# Fitting a nanobody to a bacterial nucleotidyl transferase domain

This site poses a mixed chemical problem: exposed hydrophobic side chains lie close to aspartates and a glutamate, so a binder must cover greasy surface without stranding charges. The target is a bacterial polymerase nucleotidyl transferase domain-containing protein, and the binder is a nanobody.

Target sequence: MDKEKIIKILRDNRPLLARHHVRSLSVFGSVVRGKVGPSSDIDVLVEFEPGAAVGLFEFMRLKRELSELLGMEVDLGTPDALHPALRDDILREAVHVA

Starting nanobody: QVQLVESGGGLVQAGGSLRLSCAASGRTISSRTMAWFRQAPGKEREFVAAVFWSGSTKYADSVKGRFTISRDNAKNTVFLQMNSLKPEDTAVYYCAALRFADSLTSSDGLIYWGQGTQVTVSS

Structure prediction before any mutation:
């Protein structure tokens, strides 16, 4: 699985993203380098629509649905969950995919 | 699932050097952001250095030019080379690995922390 295939899969499934109030997705780590195997995790950074009230159950459902969609374990996080000392640098290096 | 074990701390005279090691087990660190933080007595834990998944690095202003973070993916280990040590560098040094916890918020839930190693710099 490479970055281009991930982008296509996510774009072909925009209604799923919309149902979860997703404004954007970005990825980082090994998937950006193209070194992703079947047992690899993919680190996904999600931004929700402003004002969306996404609780823990919906967040975990999104994680599960993305994992099933991509055939890989998805580690899902938000920008606010990133440690402040590292946040801007991680965001600068993340790659937009949807 | 990741365990981080720091080593290489100790007592050293000002101007000296130490090399800290952080051995990771449970998962590979080759694609993770890894960092060192430190905490002096009576102070909050502060950022020291990071190496990002891209290979780029970041340093706190107080250690730039003196400390170097590096990674050996074959040994699943991160290092902090500390040169020109000052008494102000005295602290417990913690290795940290960025983990995207399945969490909407919390910096505490998104980092695997080691147990720490003491560095004491005497004048």
């Amino acid at each position: 699985m490479d970055k281009e295939k991930i982008i296509k899969i996510l774009r072909d499934n925009r209604p799923l993203l919309a149902r979860h109030h997703v404004r954007s997705l970005s990825v980082f780590g090994s998937v950006v380098r193209g070194k992703v195997g079947p047992s690899s995790d993919i680190d996904v950074l999600v931004e929700f629509e402003p004002g969306a009230a996404v609780g823990l159950f919906e967040f975990m459902r999104l994680k599960r649905e993305l994992s099933e969609l991509l055939g890989m374990e998805v580690d899902l996080g938000t920008p606010d969950a990133l440690h402040p000392a590292l946040r801007d640098d991680i965001l600068r290096e993340a790659v937009h995919v949807a | 699932q990741v365990q981080l074990v720091e080593s290489g701390g100790g007592l050293v005279q000002a101007g000296g050097s130490l090399r800290l090691s952080c051995a990771a087990s449970g998962r590979t660190i080759s694609s993770r952001t890894m960092a060192w933080f430190r905490q002096a007595p009576g102070k909050e834990r502060e950022f020291v250095a990071a190496v990002f998944w891209s290979g780029s690095t970041k340093y706190a202003d107080s250690v730039k030019g003196r400390f170097t973070i590096s990674r050996d993916n074959a040994k699943n280990t991160v290092f902090l080379q500390m040169n020109s040590l000052k008494p102000e560098d005295t602290a417990v040094y913690y290795c940290a690995a960025l983990r995207f916890a399945d969490s909407l918020t919390s910096s505490d839930g998104l980092i695997y922390w080691g147990q720490g190693t003491q560095v004491t710099v005497s004048s």

Every structure here is a model, and computation, not experiment, decides whether a change strengthens, weakens or preserves binding. Numbering is sequential along each chain, not an antibody scheme. Each mutant is compared with the parent, the best design so far. Substituted residues belong to the nanobody, and the residues they contact belong to the target.

## CDR2 and CDR3

The first mutant has tyrosine in place of Phe52, proline in place of Ser54 and histidine in place of Leu104. Phe52 rests against the target's Leu86, Asp89 and Ile90, Ser54 hydrogen-bonds to Glu93, and Leu104 touches Gly55 and Phe59. Predicted binding is far weaker, with no reliable placement on the target. Proline cannot supply serine's hydroxyl, but any of the substitutions could be responsible.

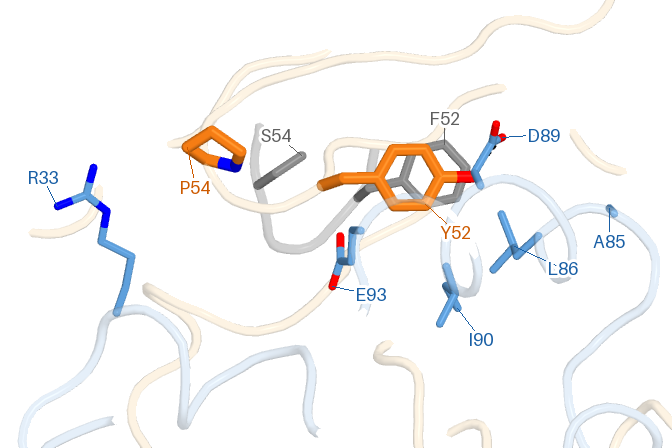
Positions 52 (Phe to Tyr) and 54 (Ser to Pro) near the target's Leu86 and Glu93, with old side chains gray, new ones orange and target residues blue. The close-ups each come from a single predicted structure, whose polar contacts are dashed; only those that persist from model to model count as bonds in the text.

Tyrosine in place of Phe52, beside Leu86 and Ile90, now comes with proline in place of Asp102, which touches Met60 and forms a salt bridge with Lys63. This mutant is predicted to bind worse. Its docking is too uncertain to show whether the added hydroxyl or the proline is at fault.

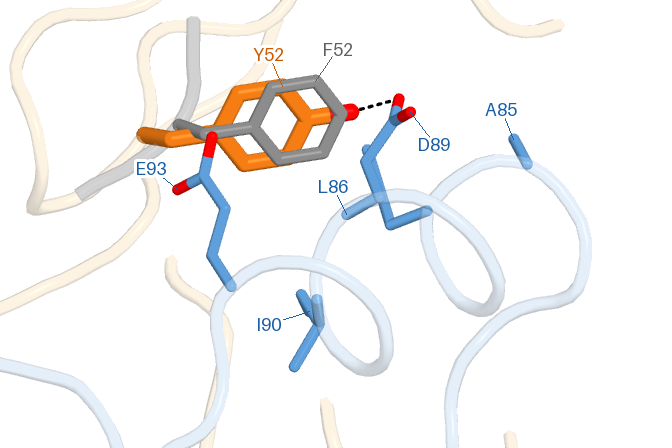
Tyrosine in place of Phe52, with the target's Leu86, Asp89 and Ile90.

Next come valine in place of Leu98, alanine in place of Leu104 and tyrosine in place of Ile111. The old residues contact Phe28 and Ile90, Gly55 and Phe59, and His83, respectively. Predicted affinity is lower, and no trustworthy complex emerges. Shortening both leucines may leave hydrophobic surface uncovered.

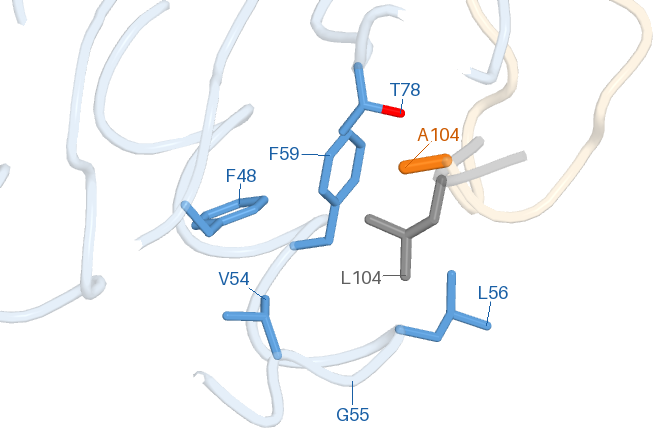
Alanine in place of Leu104, with the target's Gly55 and Phe59.

## CDR3 and its CDR1 neighbors

Another mutant carries alanine in place of Thr33, which grazes Leu86 and Ile90, and phenylalanine in place of Leu110, which touches Ala81. The pair is predicted to be harmless, but not helpful. Neither new residue keeps a consistent contact, suggesting that the old ones contribute little here. The parent stays.

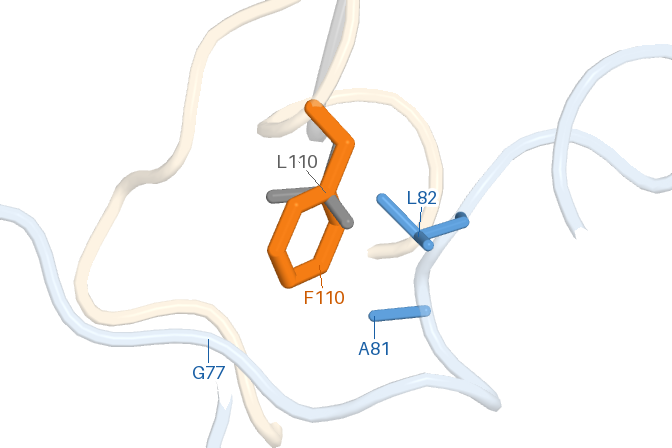
Phenylalanine in place of Leu110, with the target's Ala81.

Now take leucine in place of Phe100, phenylalanine in place of Asp102 and glutamate in place of Ser107. Phe100 fills a pocket lined by residues including Phe28, Asp43, Leu45, Asp75, Leu76 and Leu82. Asp102 pairs with Lys63, and Ser107 has no regular partner. The mutant is predicted to bind better and becomes the parent.

Leu100 keeps Phe28, Asp43, Asp75 and Leu76, Phe102 lies against Gly55, Leu56 and Phe59, and Glu107 reaches Pro84. The nanobody's Leu104 leaves Phe59, while its Ala101 gains a backbone hydrogen bond with the target's Thr78. Covering a hydrophobic patch plausibly outweighs an exposed salt bridge, though the substitutions share the credit.

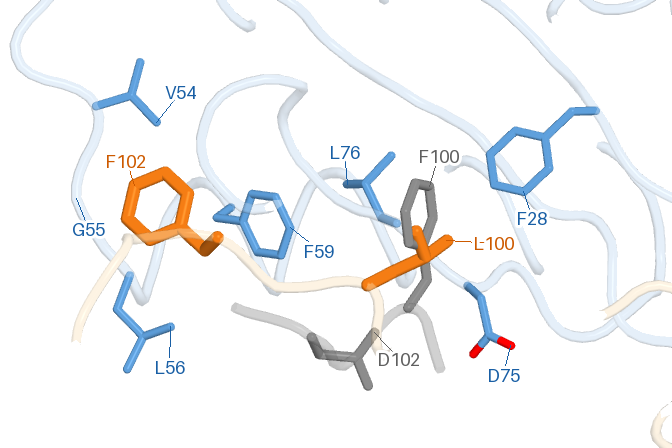
Leucine in place of Phe100 and phenylalanine in place of Asp102, with the target's Phe28, Leu56, Phe59 and Leu76.

This parent receives isoleucine in place of Thr33, glycine in place of Ser54 and glutamate in place of Leu110. Thr33 touches Leu86, Ser54 hydrogen-bonds to Arg33 and Glu93, and Leu110 meets Ala81 and His83. The combination is predicted to be very harmful, leaving no dependable binding geometry. Losing a hydroxyl and putting charge beside Ala81 are both possible causes.

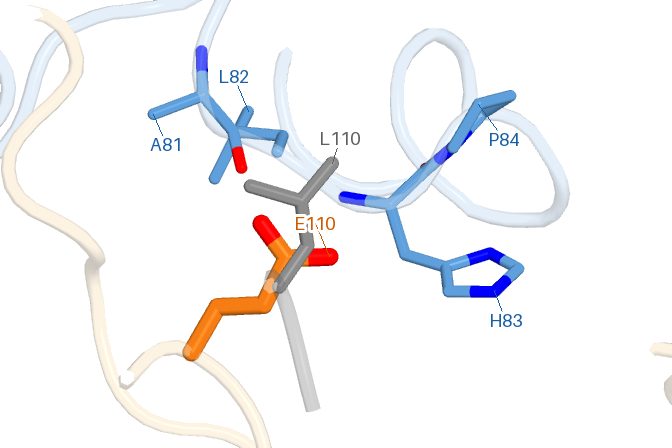
Glutamate in place of Leu110, with the target's Ala81 and His83.

## Around the aspartates and the central pocket

Lysine in place of Arg32 changes a residue that forms salt bridges with Asp41 and Asp75. Predicted affinity is higher, and the lysine is carried forward. It keeps those partners and adds Asp43, perhaps because its compact ammonium group fits among the carboxylates better than a broad guanidinium.

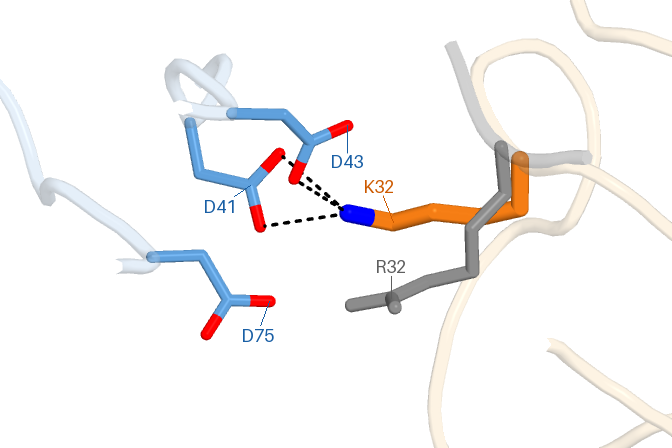
Lysine in place of Arg32, with the target's Asp41, Asp43 and Asp75.

The next mutant combines tyrosine in place of Phe52, arginine in place of Leu98 and lysine in place of Leu104. Phe52 and Leu98 both cover Leu86 and Ile90, Leu98 also meets Phe28 and Leu82, and Leu104 now has no lasting contact. It is predicted to bind much worse, with no credible docking. Burying arginine among hydrophobic residues is a likely cost, though not an isolated one.

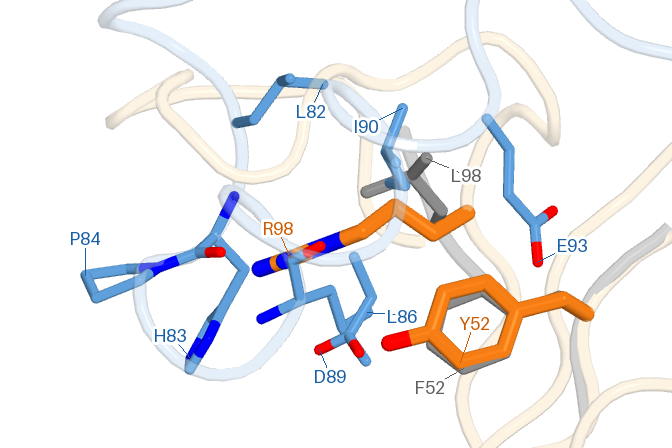
Tyrosine in place of Phe52 and arginine in place of Leu98, overlaid on the parent's pose near the target's Leu82, Leu86 and Ile90.

Consider glycine in place of Ser54, isoleucine in place of Leu100 and aspartate in place of Ala101. The old residues supply the Glu93 hydrogen bond, the pocket contacts and the Thr78 backbone bond, respectively. Predicted binding is far weaker. Both hydrogen bonds disappear, and Ile100 trades Asp43 for Gly77, so the damage may be spread across both loops.

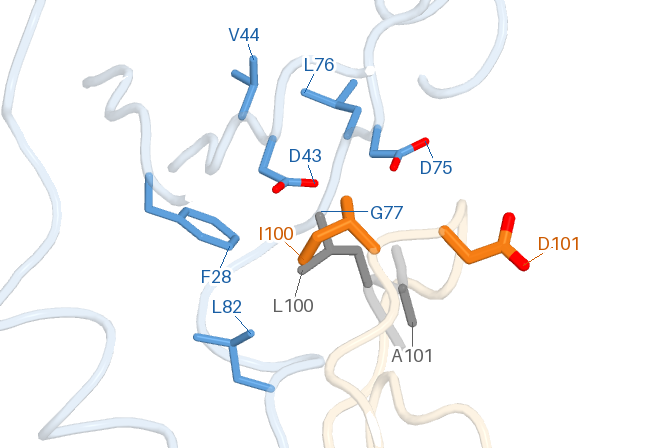
Isoleucine in place of Leu100 and aspartate in place of Ala101, with the target's Phe28, Asp75 and Leu76.

Valine in place of Ala101, the partner of Thr78, is paired with histidine in place of Ile111, which touches His83. Predicted affinity is lower. His111 keeps its contact, whereas Val101 loses the backbone bond, hinting that a branched side chain holds the loop away.

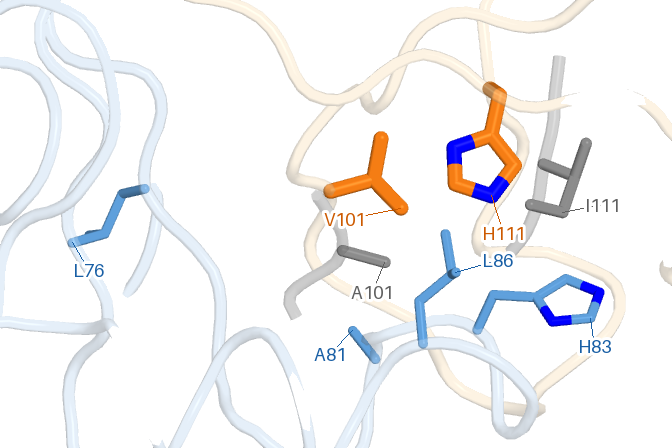
Valine in place of Ala101 and histidine in place of Ile111, with the target's Leu76, Ala81 and His83.

Another mutant has glycine in place of Ser31, threonine in place of Lys32 and isoleucine in place of Leu100. Ser31 brushes Gly29, Ser30 and Asp43, Lys32 pairs with the aspartates, and Leu100 occupies the pocket. The set is predicted to be very harmful. The nanobody shifts, Thr32 finds no stable partner, Ile100 moves toward Leu45 and Leu82, and the Thr78 bond goes. Leaving the aspartates without lysine's charge probably contributes.

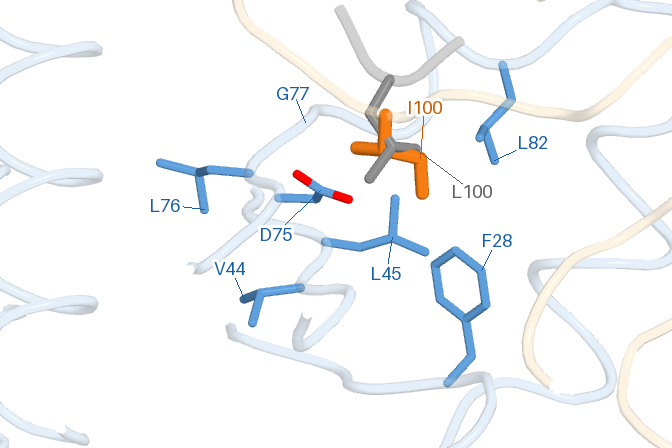
Isoleucine in place of Leu100, with the target's Phe28, Leu45, Leu76 and Leu82.

## The CDR3 backbone and its surroundings

Arginine in place of Ala101 alters only the residue bonded to Thr78. This mutant is predicted to bind worse. Arg101 skims the stretch from Leu76 to Thr78, plus Ala81, and a new backbone bond from the nanobody's Gly109 to Ala81 apparently cannot replace the lost Thr78 bond. As with aspartate and valine, size seems to be the obstacle.

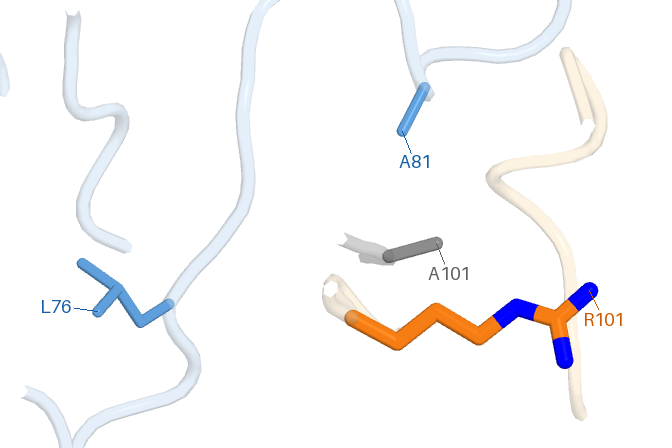
Arginine in place of Ala101, with the target's Leu76 and Ala81.

Glycine in place of Ala101 removes the methyl group from that same Thr78 partner. Predicted binding is about unchanged, so the parent stays. The backbone bond survives, and the nanobody's Glu107 moves from Pro84 to hydrogen-bond with His83. The methyl group appears dispensable.

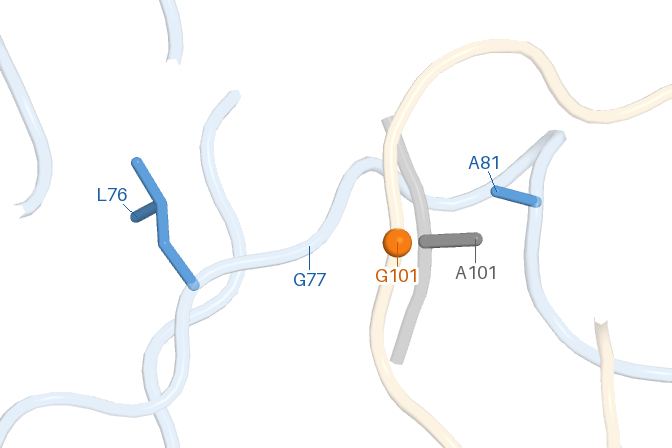
Glycine in place of Ala101, with the target's Leu76, Gly77 and Ala81.

Tyrosine in place of Lys58 accompanies histidine in place of Leu100. Lys58 forms a salt bridge with Asp89 and a hydrogen bond to the Ala85 backbone, while Leu100 sits against Phe28 and Leu76. Predicted affinity is much lower, and the complex cannot be placed reliably. Either the missing charge or a polar ring in the pocket could explain this.

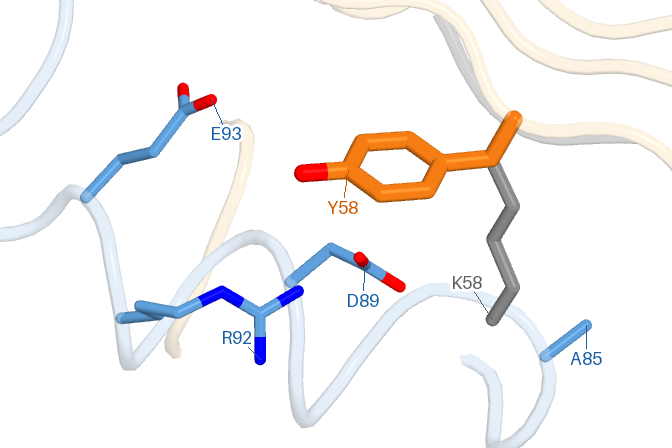
Tyrosine in place of Lys58, overlaid on the parent's pose near the target's Ala85 and Asp89.

Glutamate in place of Phe102 changes the ring covering Val54, Gly55, Leu56 and Phe59. Predicted binding is far weaker. Glu102 only grazes Met60, and the Thr78 bond is lost. A carboxylate, like the original aspartate, seems a poor match for this greasy patch, and here that substitution acts alone.

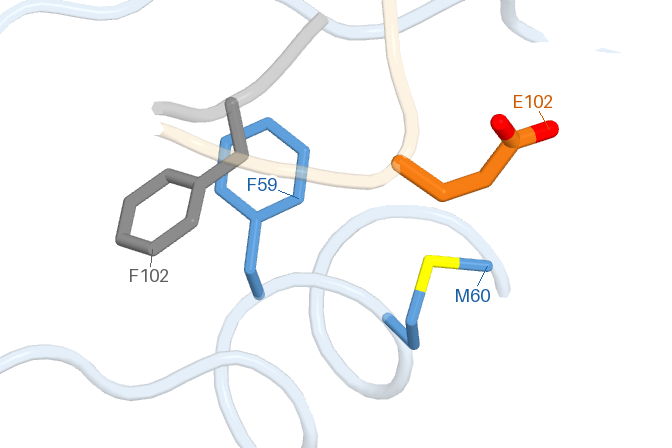
Glutamate in place of Phe102 near the target's Phe59 and Met60, with the old binder overlaid on the new pose.

## CDR2 and the surface around Glu93

Alanine in place of Trp53 is combined with glycine in place of Ala101, the Thr78 partner. Trp53 touches Phe28, Gly29 and Val32 and hydrogen-bonds to Glu93. The pair is predicted to be helpful, and both enter the parent. Ala53 touches only Gly29, and Gly101 keeps its bond. Since glycine alone is neutral, the gain probably depends on Ala53, although the contacts do not explain it.

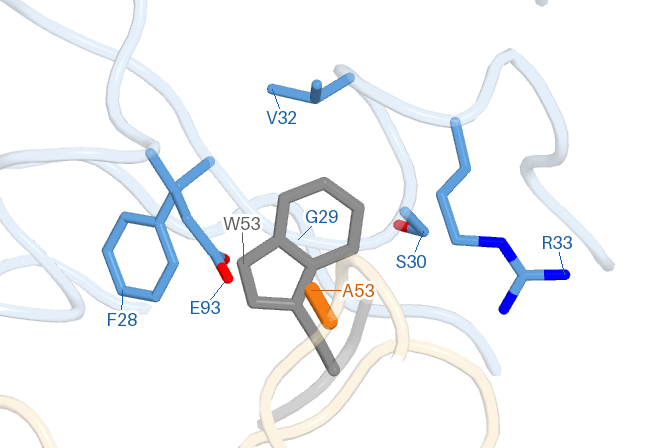
Alanine in place of Trp53, with the target's Phe28, Gly29, Val32 and Glu93.

Leucine in place of Phe52 changes the residue lying against Leu86, Asp89 and Ile90. The substitution is predicted to be harmful. Leu52 meets Asp89 and Glu93 but leaves Leu86 and Ile90, suggesting that it lacks the ring's reach.

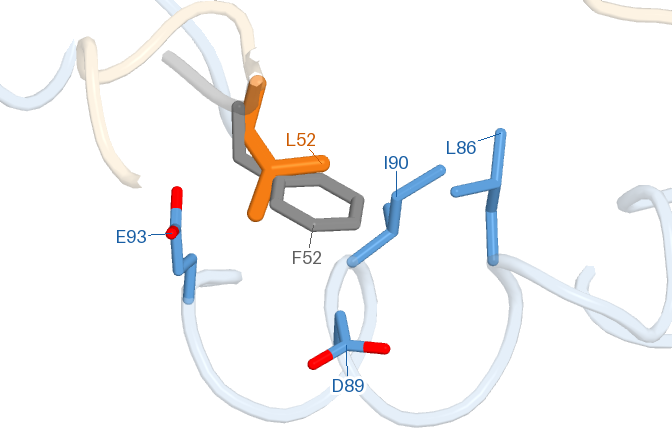
Leucine in place of Phe52, with the target's Leu86, Asp89, Ile90 and Glu93.

Leucine in place of Phe52, over that same surface, is also tried with aspartate in place of Thr105, which has no regular target contact. This mutant is predicted to bind much worse. Leu52 again misses Leu86 and Ile90. Asp105 finds no partner, so the contacts leave the extra loss unexplained.

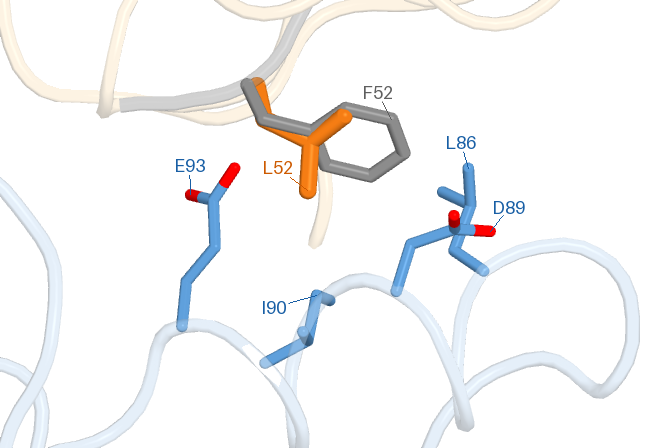
Leucine in place of Phe52 in the Asp105 mutant, with the target's Leu86, Asp89 and Ile90.

## The whole interface

The best design carries Lys32, Ala53, Leu100, Gly101, Phe102 and Glu107. Its predicted binding is far stronger than the starting nanobody's, though the modelled interface is only moderately certain.

Final nanobody: QVQLVESGGGLVQAGGSLRLSCAASGRTISSKTMAWFRQAPGKEREFVAAVFASGSTKYADSVKGRFTISRDNAKNTVFLQMNSLKPEDTAVYYCAALRLGFSLTSEDGLIYWGQGTQVTVSS

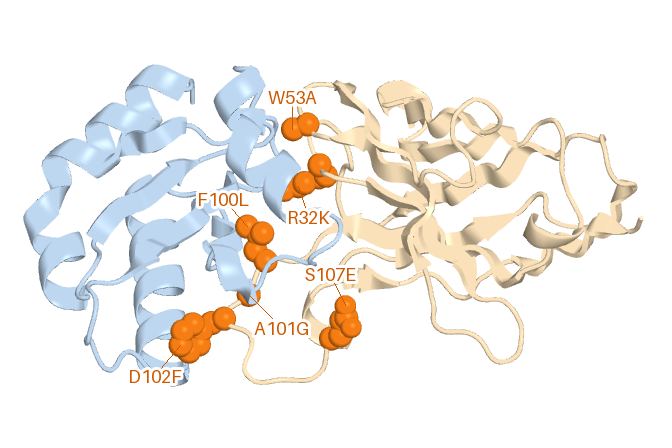
The final complex, with the target pale blue, the nanobody pale orange and side chains that differ from the start as orange spheres.

The predictions favor hydrophobic side chains at the center: Phe102 on the target's Val54 to Phe59 patch, Phe52 over Leu86 and Ile90, Leu98 against Phe28 and Leu82, and Leu100 in the pocket by Leu76. Around them, they favor Lys32 among Asp41, Asp43 and Asp75, Lys58 facing Asp89, and Ser54 bonded to Glu93. Support for Ser54, Lys58, Leu98 and Leu100 comes only from combined substitutions.

Position 101 does best with glycine or alanine, which let its backbone reach the target's Thr78, and position 53 fares well with a small residue. The predictions argue against an acid at 102, anything larger than alanine at 101, leucine at 52 and, less certainly, tyrosine at 52 or polar groups at 98 and 100.